# Mutating a minibinder against a Morganella YadA C-terminal domain

A tryptophan closes the target's chain, at the tip of a β-strand whose backbone offers hydrogen bonds to a partner. The target is a YadA C-terminal domain-containing protein from Morganella, possibly just one domain of it, and the binder is a 63-residue minibinder. Every structure and binding outcome here is a prediction from a modeled interface, not a measurement.

Target sequence: MHLKKANITSNVATGNRKDIDQHTVKIEKNALDMLKNRQDLRGLENDLRETNERLDNGLAANAALNGLFQPYGIGKLNITAAMGGYNSTQAVAVGTGYRFNENIAMKTGVSYTGSNDVMYNMAVNLEW

Starting binder: NPPPPSGDRTLTVPFTGSDPEEFRRNFARLLRLARIGDEYVKRGDPDRGAEAARAELARFLAQ

Co-folded model of the target and the binder:
């Protein structure tokens, strides 16, 4: 009777230890997965911040380009400059254009933000 | 005698980008638009110049 009871208690203790070991492995894997998820989340936050900055830079740069004047004098080059902004981002643009006649002019410009990104614009204008 | 101003009709064809190769290609396209328009102005037909510019723009947008 005592040997049978001791064998049953030893088998239960071994089963509990095996279950504890399996749970420990799962807890460690879950902790590692949580760490990876936190790292991935920080990466996504940085990517989103960079994407928002590029969007703001592009919109500010485009706003600055929209401020550039077309040439008014026939047969003359002009030089024109403007600033634009979007949210907290500002851009400057410089451009030049040429009016061929009363009906046709062309302009081009470049804009700069606080980053290394450069945006260009060009246009032809017909009036009749 | 110059004709009366007809100045209420206008068409502007803009391009925007950041790629130097794209800039070179689009500059050549705009020069062609300008030459086409100037040719029609020299012929006294600026309305056909505007149609030619719209046709070239439609070609760009179909790409």
């Amino acid at each position: 009777m005592h040997l049978k009871k001791a064998n049953i208690t030893s088998n239960v203790a071994t089963g509990n230890r095996k279950d504890i070991d399996q749970h420990t492995v799962k807890i460690e894997k879950n902790a590692l997965d949580m760490l990876k998820n936190r790292q991935d989340l920080r990466g996504l936050e940085n990517d989103l911040r960079e994407t928002n900055e590029r969007l703001d830079n592009g919109l500010a740069a485009n706003a600055a380009l929209n401020g550039l004047f077309q040439p008014y004098g026939i047969g003359k080059l002009n030089i024109t400059a403007a600033m634009g902004g979007y949210n907290s981002t500002q851009a400057v643009a410089v451009g030049t254009g040429y009016r061929f006649n009363e009906n046709i002019a062309m302009k081009t410009g470049v804009s700069y933000t606080g980053s290394n990104d450069v945006m260009y614009n060009m246009a032809v204008n017909l009036e009749w | 005698n110059p004709p009366p101003p007809s100045g209420d009709r206008t068409l502007t064809v803009p391009f925007t980008g950041s790629d130097p190769e794209e800039f070179r290609r689009n500059f050549a396209r705009l020069l062609r638009l300008a030459r086409i328009g100037d040719e029609y102005v020299k012929r006294g037909d600026p309305d056909r110049g505007a149609e030619a510019a719209r046709a070239e723009l439609a070609r760009f947008l179909a790409q």

The binder's strand pairs with the target's last strand, joining Arg9, Leu11, Val13, Phe15 and Gly17 through their backbones to Trp128, Leu126, Val124, Met122 and Tyr120, respectively. Its first helix lies across the target's sheet, and its second meets Trp128. Residues numbered 100 or higher are always the target's, and lower ones are the binder's unless stated. Each mutant is built on, and compared with, the best design so far, called the baseline.

## Isoleucine in place of Glu22

Glu22, in the first helix, hydrogen-bonds to Tyr120 and packs against it. The isoleucine mutant shows essentially unchanged predicted binding, so the baseline stays. Ile22 has no steady contact with the target, and Asn26 also loses its hydrogen bond to Tyr120. These interactions appear to add little in the starting design.

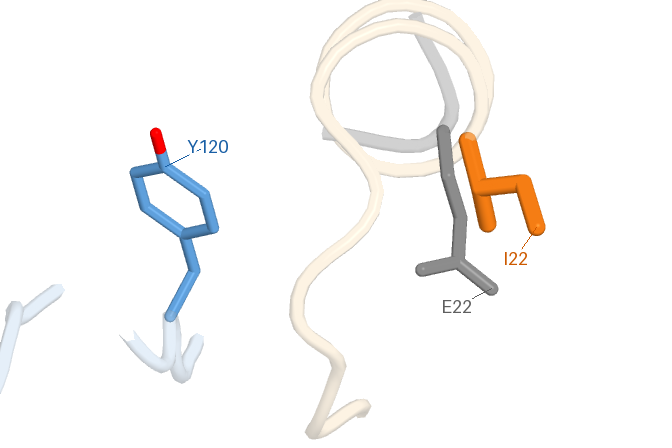
Isoleucine in place of Glu22 near Tyr120, with the old side chain gray, the new one orange and the target's residues blue, as in all the close-ups. Here and below, any dashes link polar atoms that lie close in one sampled model; the text counts only contacts that most of the models share.

## Aspartate in place of Asn26

One helical turn along, Asn26 hydrogen-bonds to Tyr120 and rests on Met122. Aspartate, placed in the baseline, shifts predicted binding very favorably, and this mutant becomes the new baseline.

Asp26 keeps both contacts. The backbones of Glu22 and Phe23 now hydrogen-bond to Tyr120, while Glu22 gives up its earlier bond there and Ala34 leaves Phe100. A carboxylate is a stronger acceptor than an amide of the same size, so it may hold the tyrosine hydroxyl more firmly and seat the start of the helix around it.

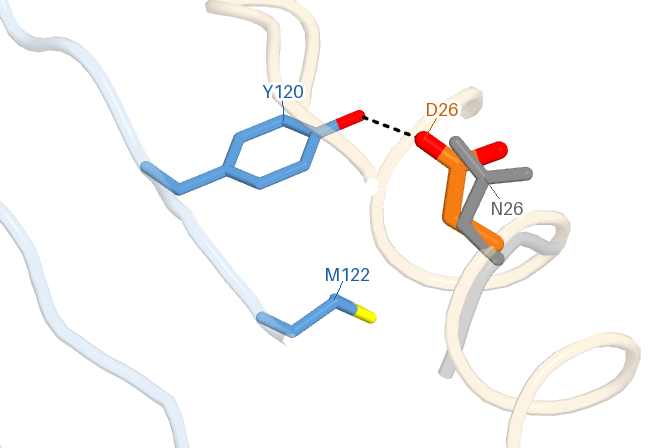
Aspartate in place of Asn26, with the target's Tyr120 and Met122.

## Phenylalanine in place of Leu11

Leu11, in the strand, pairs its backbone with Leu126 and packs on Trp128. At first pass, phenylalanine seems to hurt predicted binding, and it is not kept. Phe11 makes the same contacts, but neighboring Thr10 loses a hydrogen bond to the backbone of Leu126. The larger, rigid ring may nudge this end of the strand out of position.

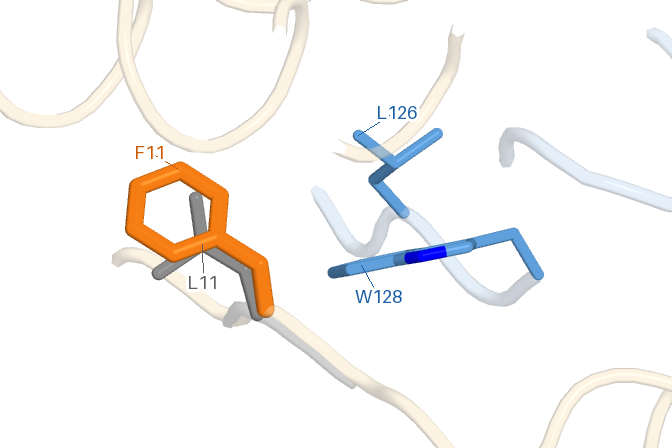
Phenylalanine in place of Leu11, with the target's Leu126 and Trp128.

## Valine in place of Phe15

Phe15 pairs with the backbone of Met122 and lays its ring on that residue. The valine mutant shows reduced predicted binding and is dropped. The pairing survives, but the packing does not. Thr10 also loses its hydrogen bonds to Asn125 and Leu126, and the backbone of Glu22 lets go of Tyr120. Valine suits strands, but it is probably too short to cover the methionine.

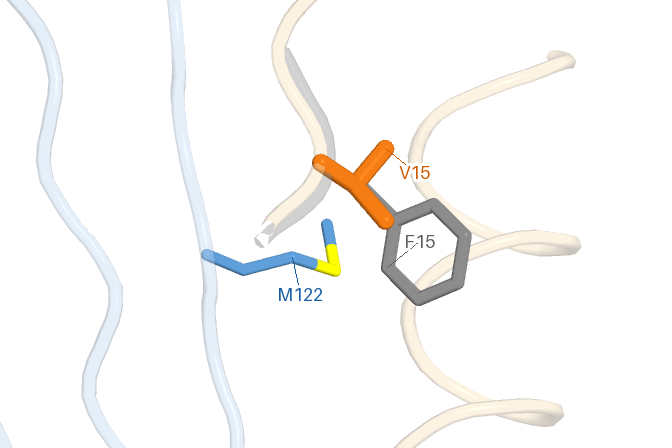
Valine in place of Phe15, with the target's Met122.

## Lysine in place of Thr16

In the baseline, the strand's Thr16 packs on Met119 and hydrogen-bonds to Asn121. Lysine here shifts modeled binding very unfavorably, and threonine stays. Lys16 only packs against Asn121, with neither the hydrogen bond nor the Met119 contact. Threonine offers a methyl and a hydroxyl close to the backbone, an arrangement that a long, flexible, charged side chain probably cannot replace.

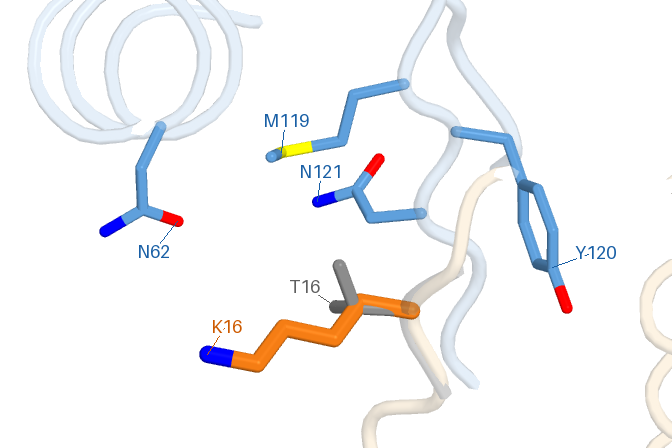
Lysine in place of Thr16, with the target's Asn62, Met119, Tyr120 and Asn121.

## Valine in place of Leu11

Leu11, paired with Leu126 and packed on Trp128, now gives way to a smaller side chain. Valine seems to hurt predicted binding badly and is discarded. Val11 retains both contacts, so they do not explain the drop. Since phenylalanine also does worse, the position may need leucine's particular reach and shape.

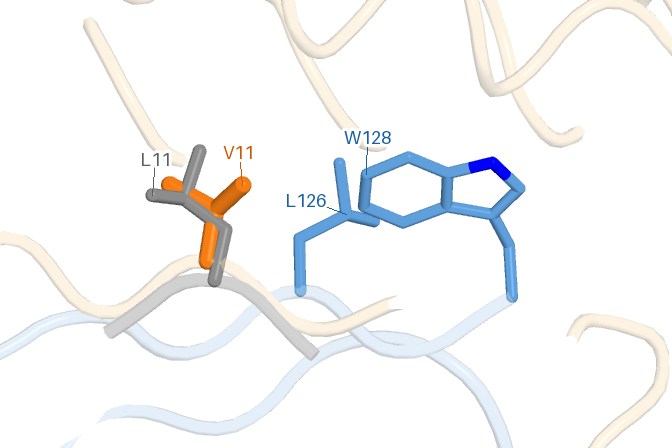
Valine in place of Leu11, with the target's Leu126 and Trp128.

## Phenylalanine in place of Arg9

Arg9, at the start of the strand, pairs with the backbone of Trp128 and packs against that residue. The phenylalanine mutant shows greatly reduced predicted binding, and the baseline stands. No reliable bound arrangement emerges, so there are no new contacts to read. Arginine may suit this spot because it can lie along an indole ring, with its charge near the end of the target's chain.

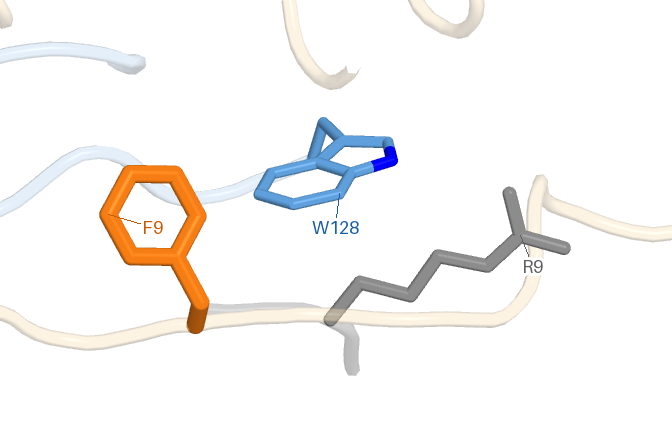
Phenylalanine in place of Arg9 beside the target's Trp128, with the mutant laid onto the baseline's pose.

## Glutamate in place of Asp8

Asp8, in the loop before the strand, only grazes Trp128. Glutamate leaves predicted binding about where it was and is not adopted. Glu8 is just as peripheral, so an extra methylene with the same charge presumably changes little.

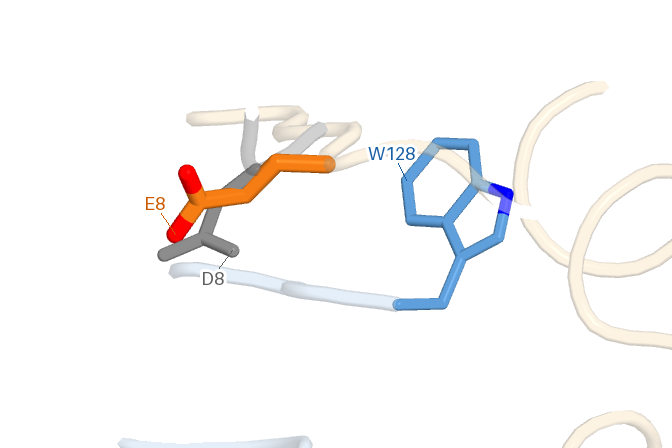
Glutamate in place of Asp8, with the target's Trp128.

## Phenylalanine in place of Asp19

Asp19, in the loop between the strand and the first helix, makes only slight contact with Tyr120. On a first look, phenylalanine seems to hurt predicted binding severely, and it is set aside.

Yet contacts are gained: Phe19 pairs with the backbone of Val118 and packs on Val118 and Tyr120, the backbone of Phe15 bonds to Asn121, and Asp26 packs on Tyr120. These gains do not account for the result. Aspartate often caps the start of a helix, and losing such a cap could cost more than the new contacts return.

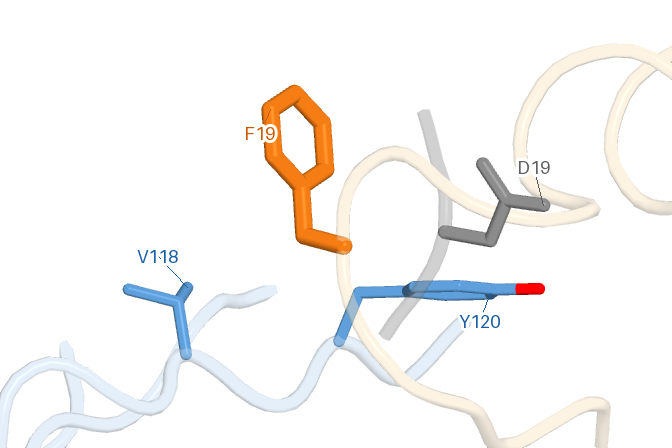
Phenylalanine in place of Asp19, with the target's Val118 and Tyr120.

## Glutamate in place of Asp26

Asp26 hydrogen-bonds to Tyr120 and packs on Met122. The glutamate mutant shows far weaker predicted binding, so aspartate remains. The complex cannot be modeled with confidence. Asparagine has the length without the charge, glutamate has the charge with extra length, and both trail aspartate. The site appears to want a carboxylate at just this distance from the helix.

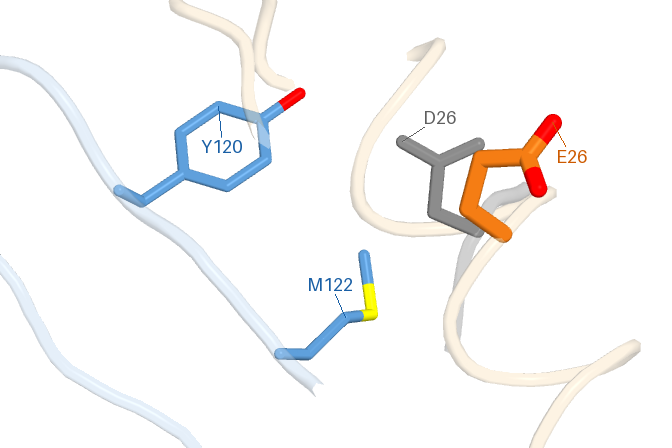
Glutamate in place of Asp26, with the target's Tyr120 and Met122.

## Proline in place of Phe23

Phe23, early in the first helix, packs on Tyr120 and Met122, and its backbone hydrogen-bonds to Tyr120. Proline moves predicted binding sharply for the worse and is not retained. This mutant finds no dependable placement on the target. Proline removes the aromatic surface and constrains the backbone, and either change could be responsible.

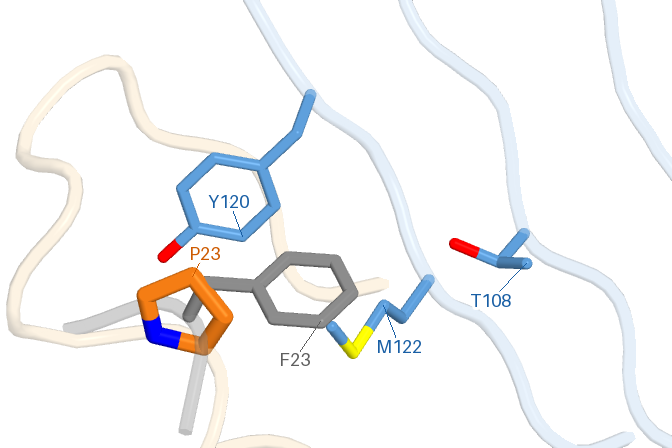
Proline in place of Phe23, with the target's Thr108, Tyr120 and Met122.

## Methionine in place of Leu30

Leu30, midway along the first helix, sits on Met106, Met122, Ala123 and Val124. Methionine seems to help predicted binding, and the mutant becomes the baseline. Met30 touches the same residues, and Phe23 now also reaches Thr108. A flexible, unbranched side chain may mold better to this nonpolar patch and let the helix settle against the sheet.

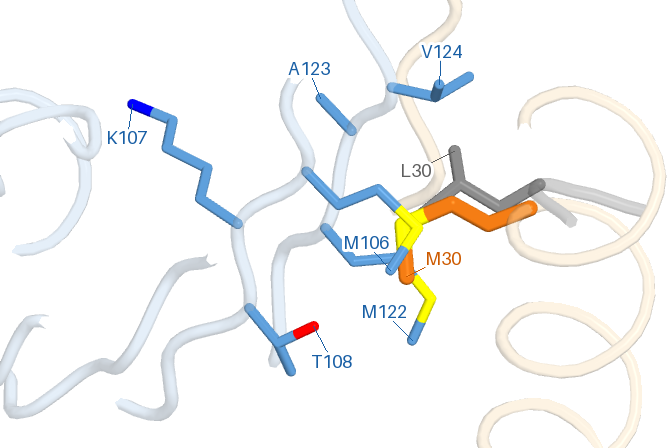
Methionine in place of Leu30, with the target's Met106, Lys107, Thr108, Met122, Ala123 and Val124.

## Asparagine in place of Asp38

Asp38, later in the first helix, hydrogen-bonds to Asn101. The asparagine mutant shows about the same predicted binding and is not carried forward. Asn38 keeps the bond and packs on Ile104, while Ala34 gains Phe100 and Val41 gains Ile104. The charge seems dispensable here, perhaps because an amide also pairs readily with Asn101.

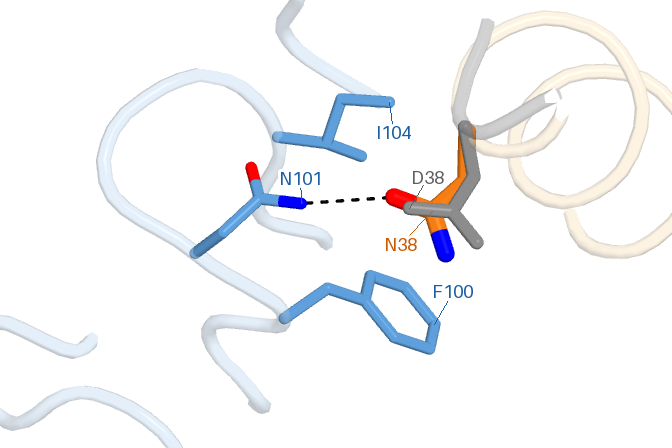
Asparagine in place of Asp38, with the target's Phe100, Asn101 and Ile104.

## Alanine in place of Pro14

Pro14, within the strand, brushes Met122 and Ala123. Alanine leaves modeled binding much as it was, and proline stays. Ala14 lightly touches these residues and Asn121, while Val13 stops packing on Val124 and Phe23 leaves Thr108. Position 14 lies between the residues that pair with the target, which may explain its tolerance.

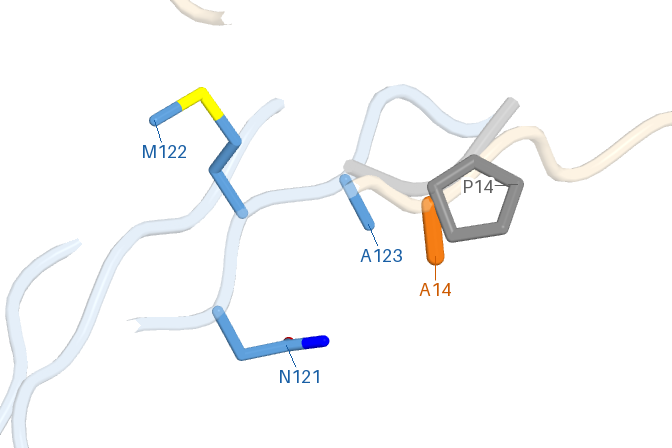
Alanine in place of Pro14, with the target's Asn121, Met122 and Ala123.

## Threonine in place of Ser18

Ser18, in the loop after the strand, has only glancing contact with Val118 and Tyr120. Threonine seems neutral for predicted binding, and the baseline holds. Thr18 packs on Met119, but a small added contact at the rim is probably worth little.

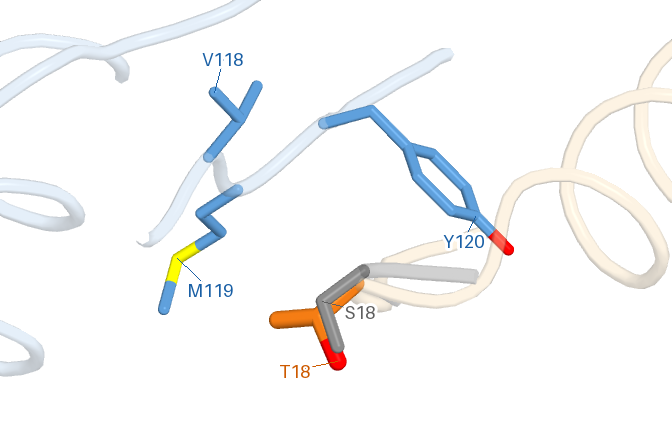
Threonine in place of Ser18, with the target's Val118, Met119 and Tyr120.

## Alanine in place of Gly37

Gly37, in the first helix, scarcely meets Ile104. The alanine mutant shows no clear change in predicted binding and is not kept. Ala37 skims Ile104 and Leu126, and packing appears between Leu11 and Trp128, Ala34 and Phe100, and Val41 and Ile104. There seems to be room for a methyl group but little need for one.

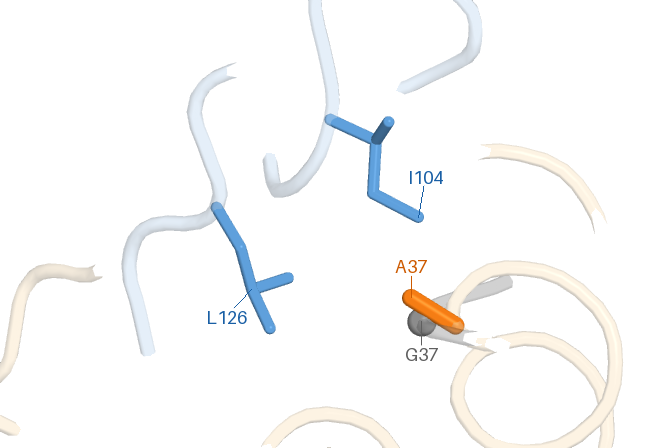
Alanine in place of Gly37, with the target's Ile104 and Leu126.

## Phenylalanine in place of Asp47

Asp47, in the second helix, hydrogen-bonds to Trp128 and packs against it. Phenylalanine leaves predicted binding roughly level, so aspartate is retained. Phe47 keeps the packing but loses the bond. Meanwhile, Arg9 gains a hydrogen bond to the backbone of Trp128, Leu11 packs on that residue, and Val41 meets Ile104. The gains may offset the loss, or the original bond may matter little.

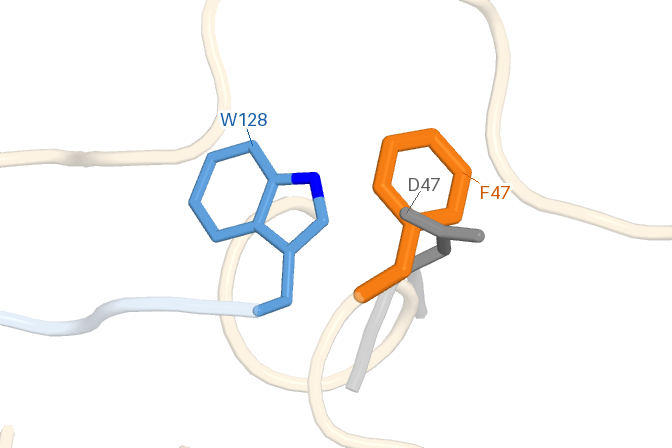
Phenylalanine in place of Asp47, with the target's Trp128.

## Alanine in place of Val41

Val41, near the end of the first helix, packs on Asn103 in a target loop. Alanine appears to make little difference to predicted binding and is not adopted. Ala41 still reaches Asn103, and Leu11 gains packing on Leu126 and Trp128. Valine's extra bulk seems unnecessary against this polar edge.

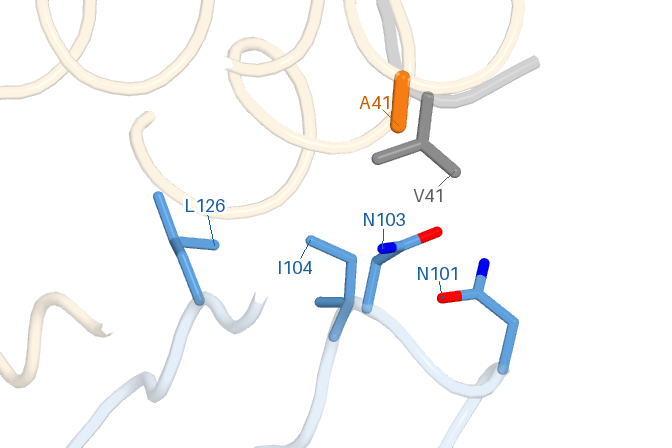
Alanine in place of Val41, with the target's Asn101, Asn103, Ile104 and Leu126.

## Glutamate in place of Leu31

Leu31, in the first helix, packs on Met106. The glutamate mutant shows about unchanged predicted binding, and leucine stays. Glu31 hardly touches Met106. The leucine contact is probably marginal, and a carboxylate here may be able to turn toward solvent.

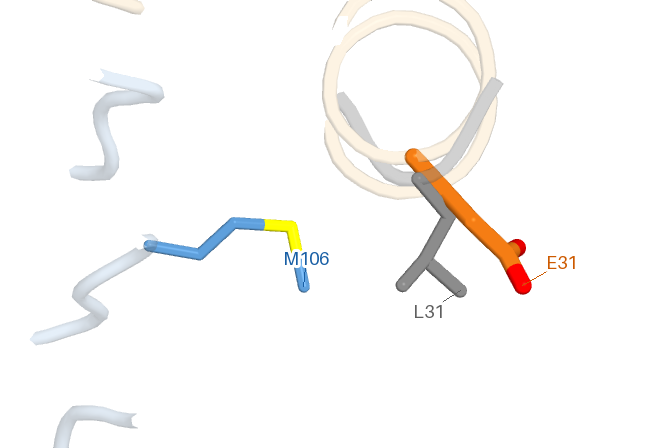
Glutamate in place of Leu31, with the target's Met106.

## The final design

The best design overall carries aspartate in place of Asn26 and methionine in place of Leu30. Its interface is modeled with confidence, and its predicted binding is far better than the starting design's.

Final binder: NPPPPSGDRTLTVPFTGSDPEEFRRDFARMLRLARIGDEYVKRGDPDRGAEAARAELARFLAQ

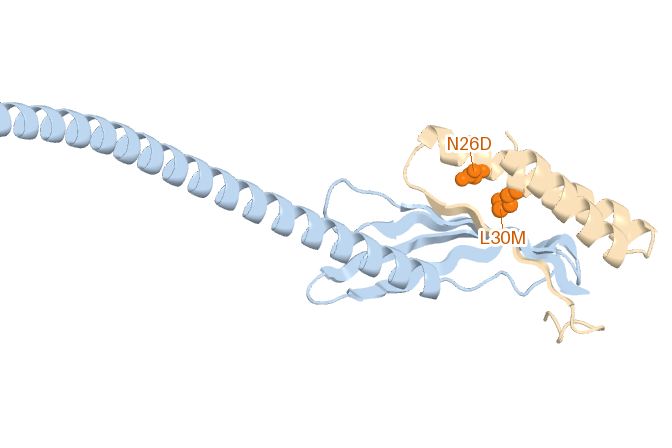
The whole final complex, with the target pale blue, the binder pale orange and the side chains that differ from the start as orange spheres.

## What this target wants from a binder

The predictions favor a strand paired with the target from Tyr120 to Trp128. Along it, they prefer arginine at position 9 against Trp128, a leucine-sized side chain at 11, an aromatic ring at 15 over Met122, and a compact hydroxyl-bearing residue at 16 beside Met119 and Asn121.

In the first helix, they favor a short carboxylate at 26 for Tyr120, phenylalanine at 23 against Tyr120 and Met122, and flexible methionine at 30 on the patch formed by Met106, Met122, Ala123 and Val124. Positions 8, 14, 18, 22, 31, 37, 38, 41 and 47 each tolerate the one substitution tried, without a clear predicted gain.

The models argue against phenylalanine at 9 or 19, valine or phenylalanine at 11, valine at 15, lysine at 16, proline at 23 and glutamate at 26. Extra contacts alone do not ensure better predicted binding. The gains come from subtle changes to side chains that already face Tyr120 and Met122.